# Side-chain swaps in a minibinder against a DUF5615 domain-containing protein

An arginine projecting from a strand of the target, a DUF5615 domain-containing protein from the Patescibacteria group, met two helices of a 66-residue minibinder. All structures and binding outcomes described here were predicted by computation, and none was measured.

Target sequence: MTLFLLDENLSPHLAIWLRHLGYAAKVARETNLKGRSDEDVVRWAQKHKAVILTSDLDFGEFFYGKSLGAFGVIILRSRSQGIDSFKKILKTLHAGKVLKDKRLISSLLVADENNYRWRKFNIE

Starting binder sequence: QRMSFSRLSREIDERAARSPNQDAFNDLLLDLIELAARKRLASGSDEPVEFSAEEVEYFRRRAAAA

Co-folded model of the target and the binder:
Amino acid sequence: MTLFLLDENLSPHLAIWLRHLGYAAKVARETNLKGRSDEDVVRWAQKHKAVILTSDLDFGEFFYGKSLGAFGVIILRSRSQGIDSFKKILKTLHAGKVLKDKRLISSLLVADENNYRWRKFNIE
Amino acid sequence: QRMSFSRLSREIDERAARSPNQDAFNDLLLDLIELAARKRLASGSDEPVEFSAEEVEYFRRRAAAA
């Protein structure tokens, strides 16, 4: 089952909520990533075949960094940045069977409360 | 006027927050992210990606049309 790694800015309650839906989830603070760079977060996710959950669009720029290789990230676009908004985004993805898709570990997804788009970028 | 990826992406996202057409902005942000990735790969640099005035205007026009 795909593991989700929530970045430091997302509430730990969101990880608990994801676990209640049957997904594996960890918050970066629950790993040895506390205080580590975004690069360290990506390398951890690659090693553990985890998908990063973040509200930081800057992860998109990071997605195709040559030195890092492919990784999976879902960027949650929320107007309020509140936990209920993030839950609604994830509910939409859950209902669409997106969160179970094995292709996520090498994909960039941008999602808001109503819709999502994703890209799988070729390294070549 | 040149812009960083962080500034331009935030500008687009803030405009999207006031729009009923979220799908168009998701596509636009993905196009912006892809361009940023190509520029970083081409430069081989750790420096923040910047967009030319022409690139900024292109994305601004697409955002206004969305």
């Amino acid at each position: 089952m795909t593991l989700f790694l929530l970045d430091e800015n997302l509430s730990p309650h969101l990880a608990i909520w994801l676990r209640h839906l049957g997904y594996a989830a960890k918050v970066a603070r629950e790993t040895n990533l506390k205080g580590r760079s975004d690069e360290d977060v990506v390398r951890w996710a690659q090693k553990h075949k985890a998908v990063i959950l973040t509200s930081d669009l800057d992860f998109g720029e990071f997605f195709y960094g040559k030195s890092l290789g492919a990784f999976g990230v879902i960027i949650l676009r929320s107007r309020s940045q509140g936990i209920d908004s993030f839950k609604k985004i994830l509910k939409t993805l859950h209902a669409g069977k997106v969160l179970k898709d094995k292709r996520l570990i090498s994909s960039l997804l941008v999602a808001d409360e109503n819709n999502y788009r994703w890209r799988k970028f070729n390294i070549e | 006027q040149r812009m960083s990826f962080s500034r331009l992406s935030r500008e687009i996202d803030e405009r999207a927050a006031r729009s009923p057409n979220q799908d168009a902005f998701n596509d636009l942000l993905l196009d912006l992210i892809e361009l940023a990735a190509r520029k970083r790969l081409a430069s081989g640099s750790d420096e923040p990606v910047e967009f030319s005035a022409e690139e900024v205007e292109y994305f601004r026009r697409r955002a206004a049309a969305a």

That arginine, Arg77, shared the target's strands with Arg117, Arg119 and the nonpolar Leu108 and Val110, while a helical stretch supplied Leu57, Asp58, Glu61 and Tyr64. Every binder residue discussed is numbered below 50, and every target residue above 50. Each design was made by swapping residues in the template, meaning the best binder up to that point.

Design 1. L30Q ranked worse than the starting binder, which remained the template. Leu30, on binder helix 2, had rested against the target's Leu108, Val110, Arg117 and Arg119. The variant could not be placed with confidence, so its contacts were unknown, but a polar amide probably suited this patch of aliphatic side chains and arginine stems less well than leucine.

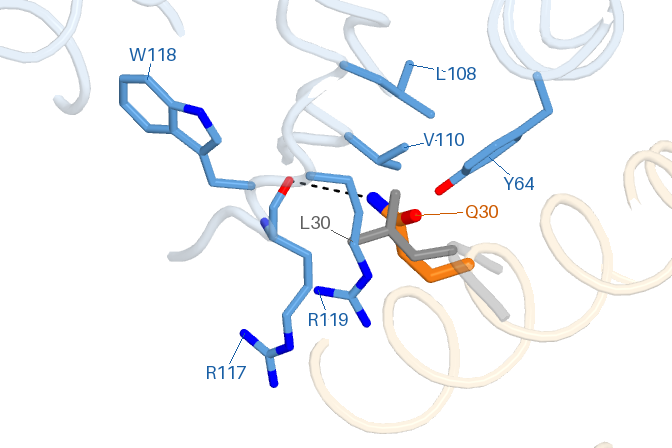
L30Q, with the old side chain in gray, the new one in orange and target residues, including Leu108, Val110, Arg117 and Arg119, in blue. Here and below, any dashes link polar atoms that lie close in one sampled model; only those that persist from model to model count as bonds in the text.

Design 2. A17L with Q22H left the ranking about the same, and neither swap was kept. In the template, Ala17 on helix 1 touched the target's Arg79 and hydrogen-bonded to it through the backbone, while Gln22 on helix 2 lay against Asp112. No reliable pose emerged to show what leucine or histidine did in their place.

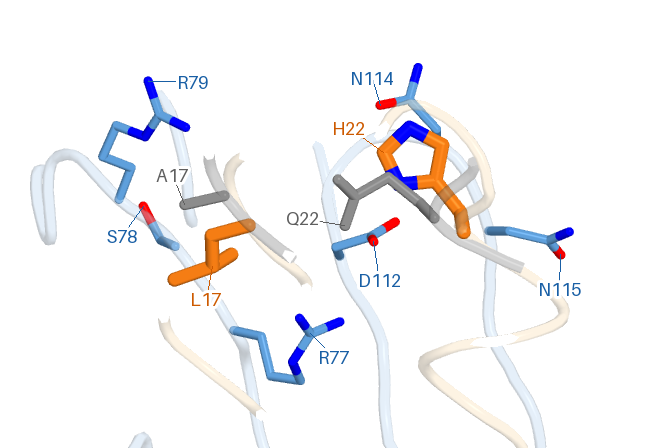
A17L and Q22H near target residues Arg77, Arg79 and Asp112.

Design 3. D27L was predicted to improve binding greatly and gave the new template. Asp27 on helix 2 had formed a salt bridge with the target's Arg117, whereas leucine only grazed Arg117 and Arg119. Nearby, binder Asn26 gained contact with Val110 and a hydrogen bond to Asp112, and the Gln22 backbone bonded to Arg77, although Asp23 lost its hydrogen bond to Asn115. Leucine's own contacts did not explain so large a gain. It may have stabilized the helix or avoided the cost of stripping water from a carboxylate.

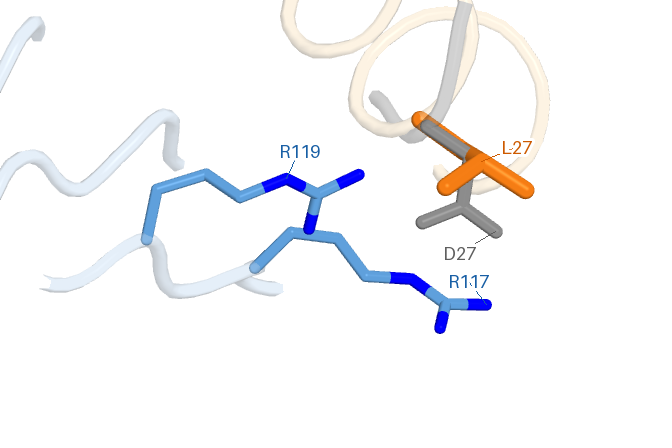
D27L beside the target's Arg117 and Arg119.

Design 4. R40K was roughly level with the template by the score and was not adopted. Arg40 on helix 2 had made a salt bridge with the target's Glu61. Lysine stayed against that residue but hydrogen-bonded to its backbone, and binder Asp46 gained contacts with the target loop from Gly65 to Ser67. These changes may have offset one another.

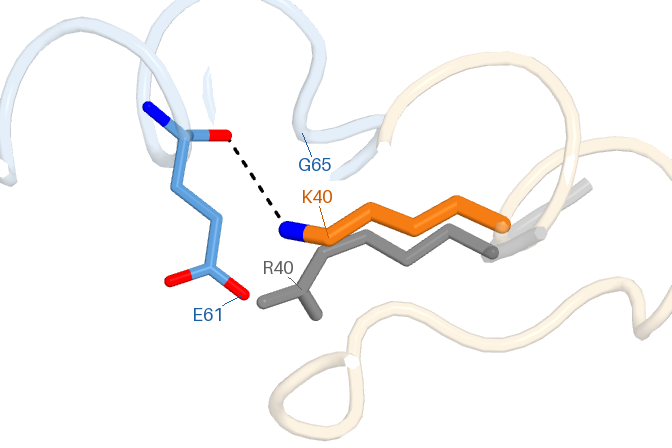
R40K with target residues Glu61 and Gly65.

Design 5. N26Y ranked far worse and was discarded. Asn26 on helix 2 had hydrogen-bonded to the target's Arg77 and Asp112 while fitting against Val110 and Arg117. The tyrosine variant had no dependable pose. Its ring was plausibly too large for this space and unable to reproduce the bonds of the short amide.

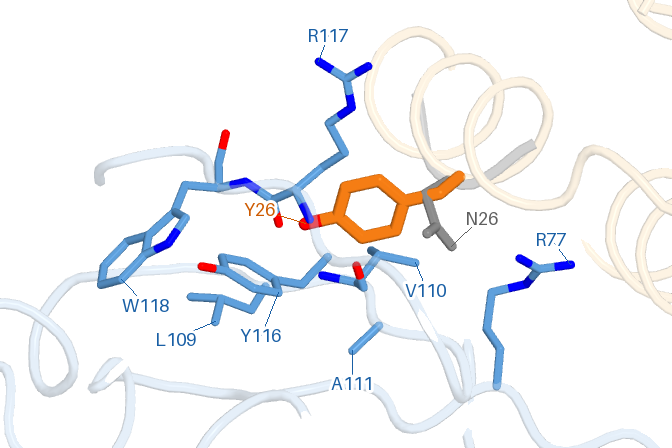
N26Y laid onto the earlier design's pose, among target residues including Arg77, Val110 and Arg117.

Design 6. Together, A16G and A17W were expected to help, and both were carried forward. On helix 1, Ala17 had offered only a backbone hydrogen bond to the target's Arg79, whereas tryptophan lay along Arg77, Ser78 and Arg79. Position 16 just brushed Arg77 before and after, and binder Asp13 gained a backbone hydrogen bond to it. An indole ring pairs well with arginine, which made tryptophan the likelier contributor, but the swaps were not tested separately.

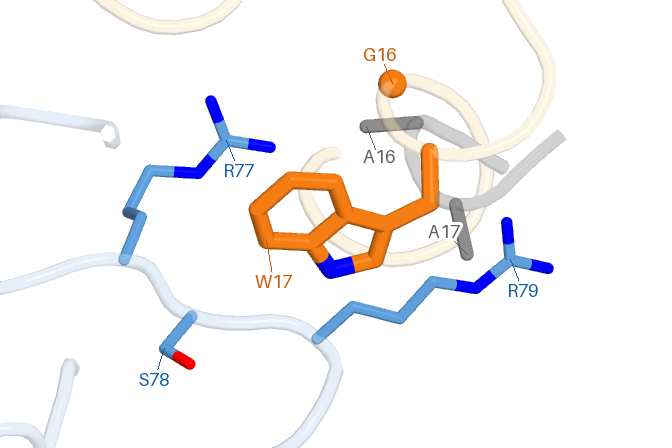
A16G and A17W alongside the target's Arg77, Ser78 and Arg79.

Design 7. L27D was far inferior by the score, so leucine stayed. In this template, Leu27 leaned on the target's Arg117. Aspartate kept that contact and added salt bridges to Arg117 and Arg119, so the contacts alone would have suggested a gain. The charge pairing perhaps failed to repay the loss of a nonpolar, helix-favoring side chain.

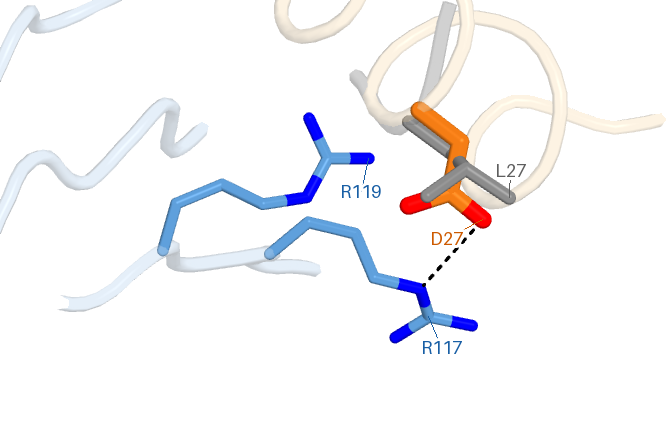
L27D facing target residues Arg117 and Arg119.

Design 8. The pair D13Q and W17E was predicted to impair binding and was dropped. On helix 1, Gln13 still touched the target's Leu57 and hydrogen-bonded to Arg77, but lacked the salt bridge that Asp13 had made. Glu17 scarcely reached Ser78 and Arg79, which tryptophan had covered. Either loss could have been responsible, and placing an acid near Arg79 produced no new salt bridge.

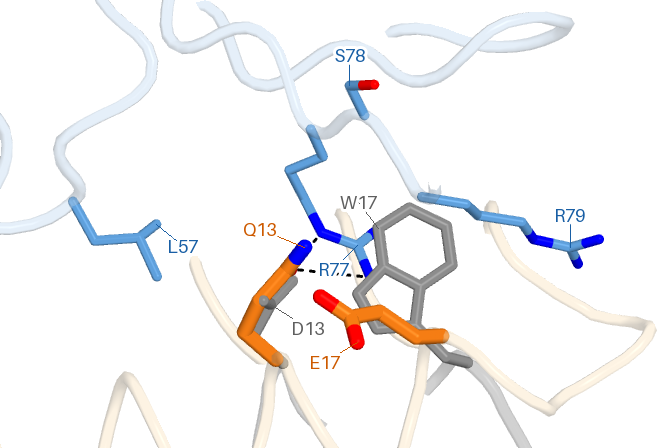
D13Q and W17E with the target's Leu57, Arg77, Ser78 and Arg79.

Design 9. D23Q was expected to hurt considerably, and the template was unchanged. Asp23 on helix 2 had sat against the target's Asn115 and formed a salt bridge with Arg117. Glutamine touched both and hydrogen-bonded to the Tyr116 backbone, but carried no charge. The result suggested that charge pairing with Arg117 mattered at this position, unlike at position 27 one turn away.

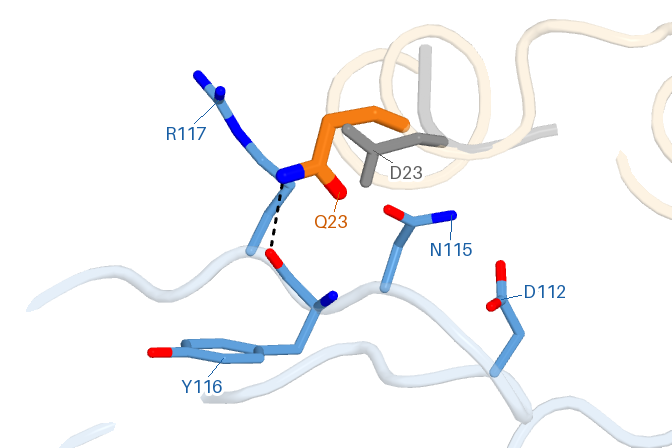
D23Q among target residues Asp112, Asn115, Tyr116 and Arg117.

Design 10. Combining Q22M with G44E ranked far worse, and both swaps were set aside. Gln22 on helix 2 had only skimmed the target's Arg77 and Asp112, whereas methionine settled against Asp112. Loop position 44 remained at the edge of contact with Lys66. Elsewhere, binder Phe5 lost contact with Gly60, and Ser9 with Leu57. A nonpolar group against an aspartate may have been unfavorable, but the contacts did not clearly explain the size of the drop or single out either swap.

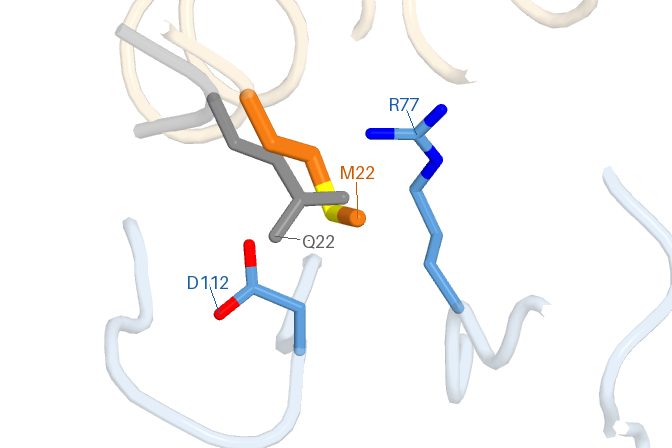
Q22M near the target's Arg77 and Asp112.

Design 11. A37S was superior by the score and entered the template. Ala37 on helix 2 had hardly reached the target's Tyr64. Serine nestled against Glu61 and Tyr64 and was modelled with hydrogen bonds to the backbone of Glu61, Phe63, Tyr64 and Gly65. Binder Glu34 also gained contact with Tyr64. The small hydroxyl probably satisfied exposed backbone groups where the target helix ended, while adding little bulk.

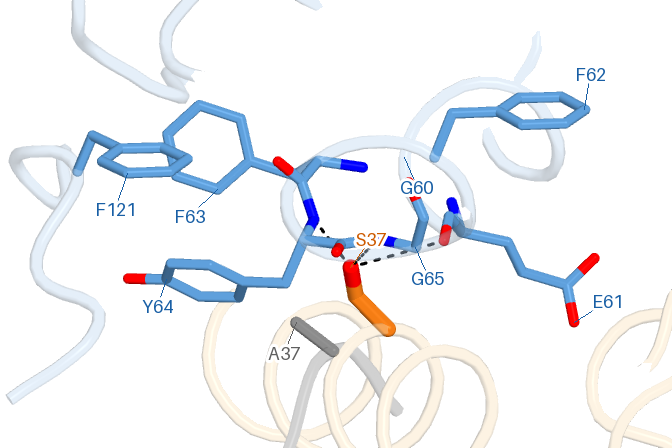
A37S beside the target segment from Gly60 to Gly65, with Phe121.

Design 12. L27D, applied to the serine-bearing template, was predicted to impair binding severely and was rejected. Aspartate added a salt bridge to the contact that leucine had made with the target's Arg117. Farther along the helix, binder Ser37 lost its packing against Glu61 and its bond to the Phe63 backbone. The preference for leucine thus held in this background too.

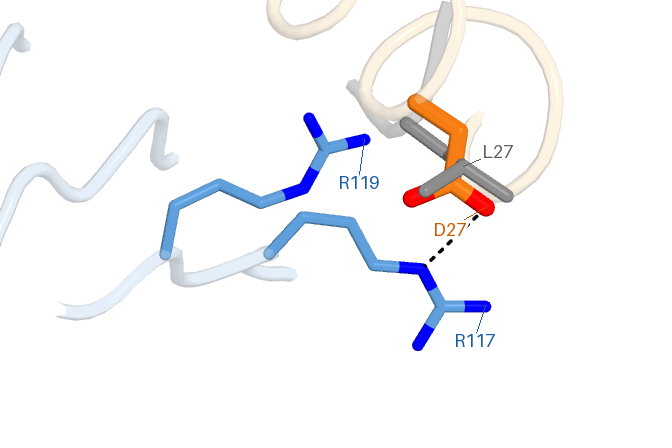
L27D with the target's Arg117 and Arg119.

Design 13. With D23Q, the binder ranked far worse than the template, which kept its aspartate. This time glutamine hydrogen-bonded to both Asn115 and Arg117 of the target, in place of the salt bridge to Arg117. Binder Ser37 also lost its bond to the Gly65 backbone. Neutral hydrogen bonds apparently could not replace the charge at position 23.

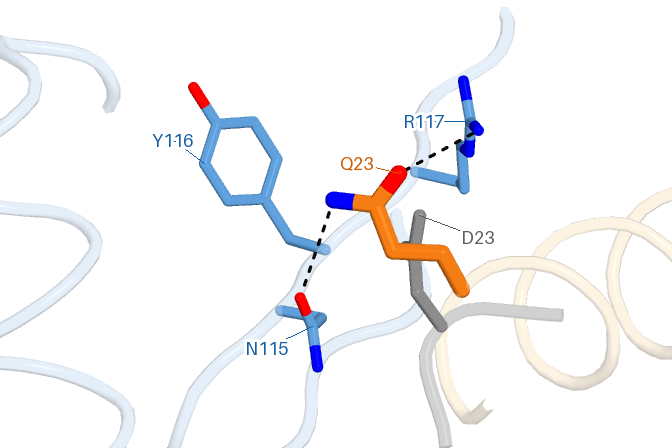
D23Q next to target residues Asn115, Tyr116 and Arg117.

Design 14. D13G was inferior by the score and was not retained. Asp13 had touched the target's Leu57 and held Arg77 through a salt bridge and a backbone hydrogen bond, while glycine made only marginal contact with Arg77. This single swap supported a role for Asp13, although glycine's flexibility may also have weakened helix 1.

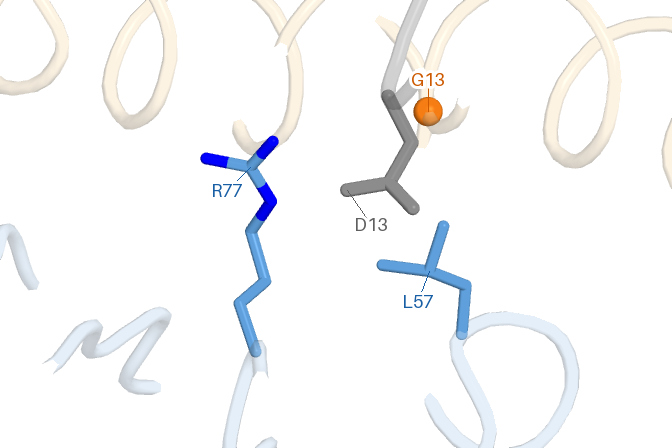
D13G with the target's Leu57 and Arg77.

Design 15. Made together, D23Q and L27D were expected to hurt greatly, and the template stood. Gln23 touched the target's Asn115 and Arg117 without the former salt bridge, while Asp27 paired with Arg117 and Arg119 where leucine had simply rested on Arg117. Moving the acid one turn along helix 2 therefore brought no rescue, suggesting that its location mattered more than the net charge.

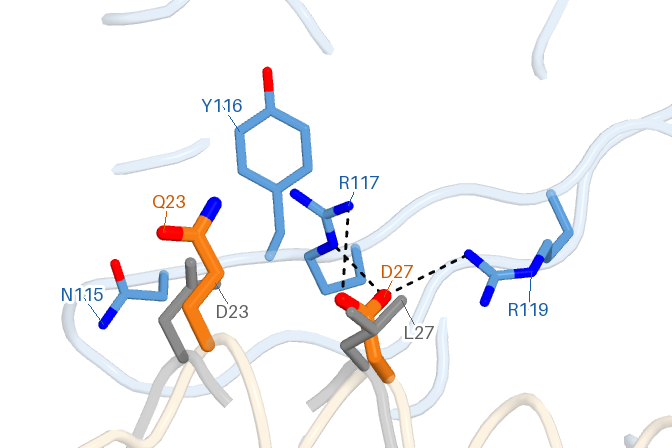
D23Q and L27D across from target residues Asn115, Tyr116, Arg117 and Arg119.

Design 16. L29D was predicted to impair binding sharply and was abandoned. Leu29 on helix 2 had lain against the target's Leu57 and Arg77, and no trustworthy pose was obtained for the variant. Despite the nearby arginine, a carboxylate was probably costly to bury beside Leu57.

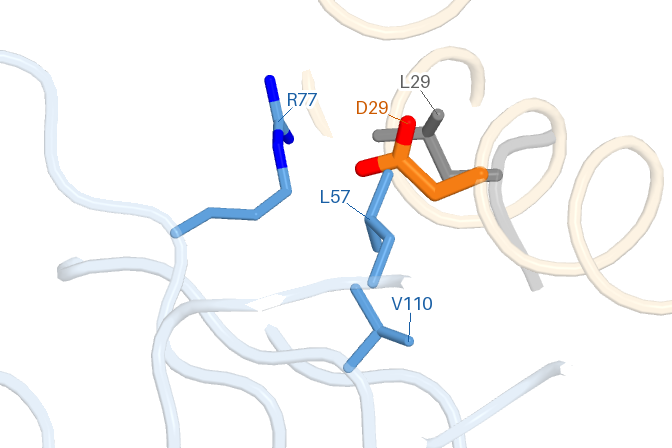
L29D near the target's Leu57, Arg77 and Val110.

Design 17. S37M ranked worse, leaving serine in place. Methionine reached the target's Phe63, Tyr64, Leu68 and Phe121 but gave up serine's hydrogen bonds to the backbone. Binder Glu34 and Arg38 also lost their contacts with Tyr64. The added nonpolar contact apparently did not compensate, and the longer side chain may have displaced its neighbors.

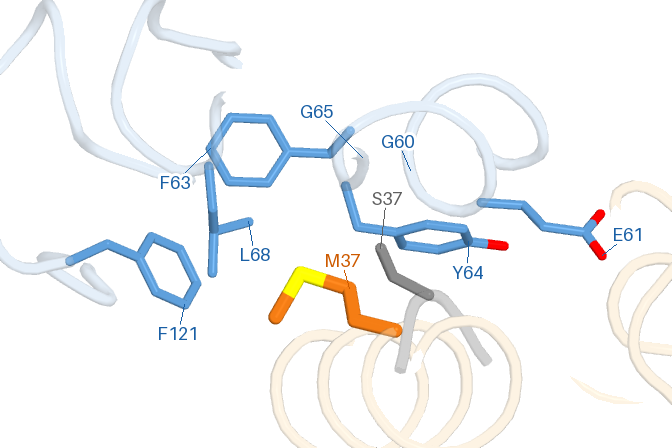
S37M among target residues including Phe63, Tyr64, Leu68 and Phe121.

Design 11 was the best overall. It carried A16G, A17W, D27L and A37S, ranked far better than the starting binder and had a confidently predicted interface.

Final binder sequence: QRMSFSRLSREIDERGWRSPNQDAFNLLLLDLIELASRKRLASGSDEPVEFSAEEVEYFRRRAAAA

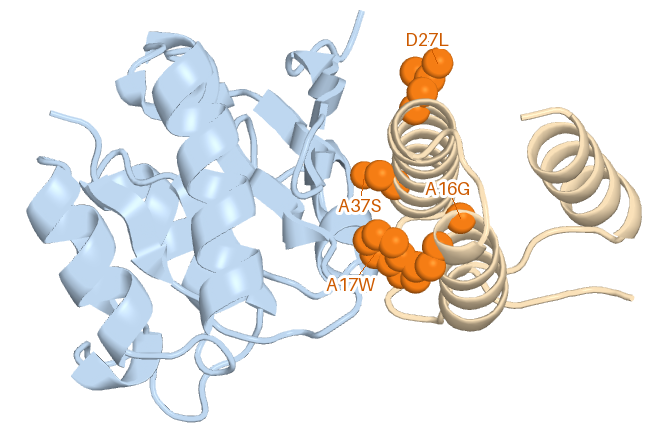
The whole final complex, with the target in pale blue, the binder in pale orange and side chains that differ from the start as orange spheres.

Against this target, the predictions favored a nonpolar center on helix 2, with binder Leu29 against the target's Leu57 and Arg77, and Leu30 over Leu108 and Val110. Around it, they favored precisely placed polar groups on the binder: Asp13 paired with Arg77, Asp23 paired with Arg117, the compact Asn26 linking Arg77 and Asp112, and the small hydroxyl of Ser37 at the end of the target helix. Leucine was strongly preferred to aspartate at position 27. Tryptophan at position 17, lying along the target's Arg77 to Arg79, was favored in combination with Gly16. Binder Phe5, Ile33 and Glu34 also lined the interface but were never varied.

The predictions disfavored polar or charged replacements for Leu29 and Leu30, removal of the acids at positions 13 and 23, bulky side chains at 26 and 37, and the pairing of Met22 with Glu44. Although the site was rich in arginine, an acid facing it was not always expected to help: the favored arrangement put the charge at position 23 and a leucine one turn away.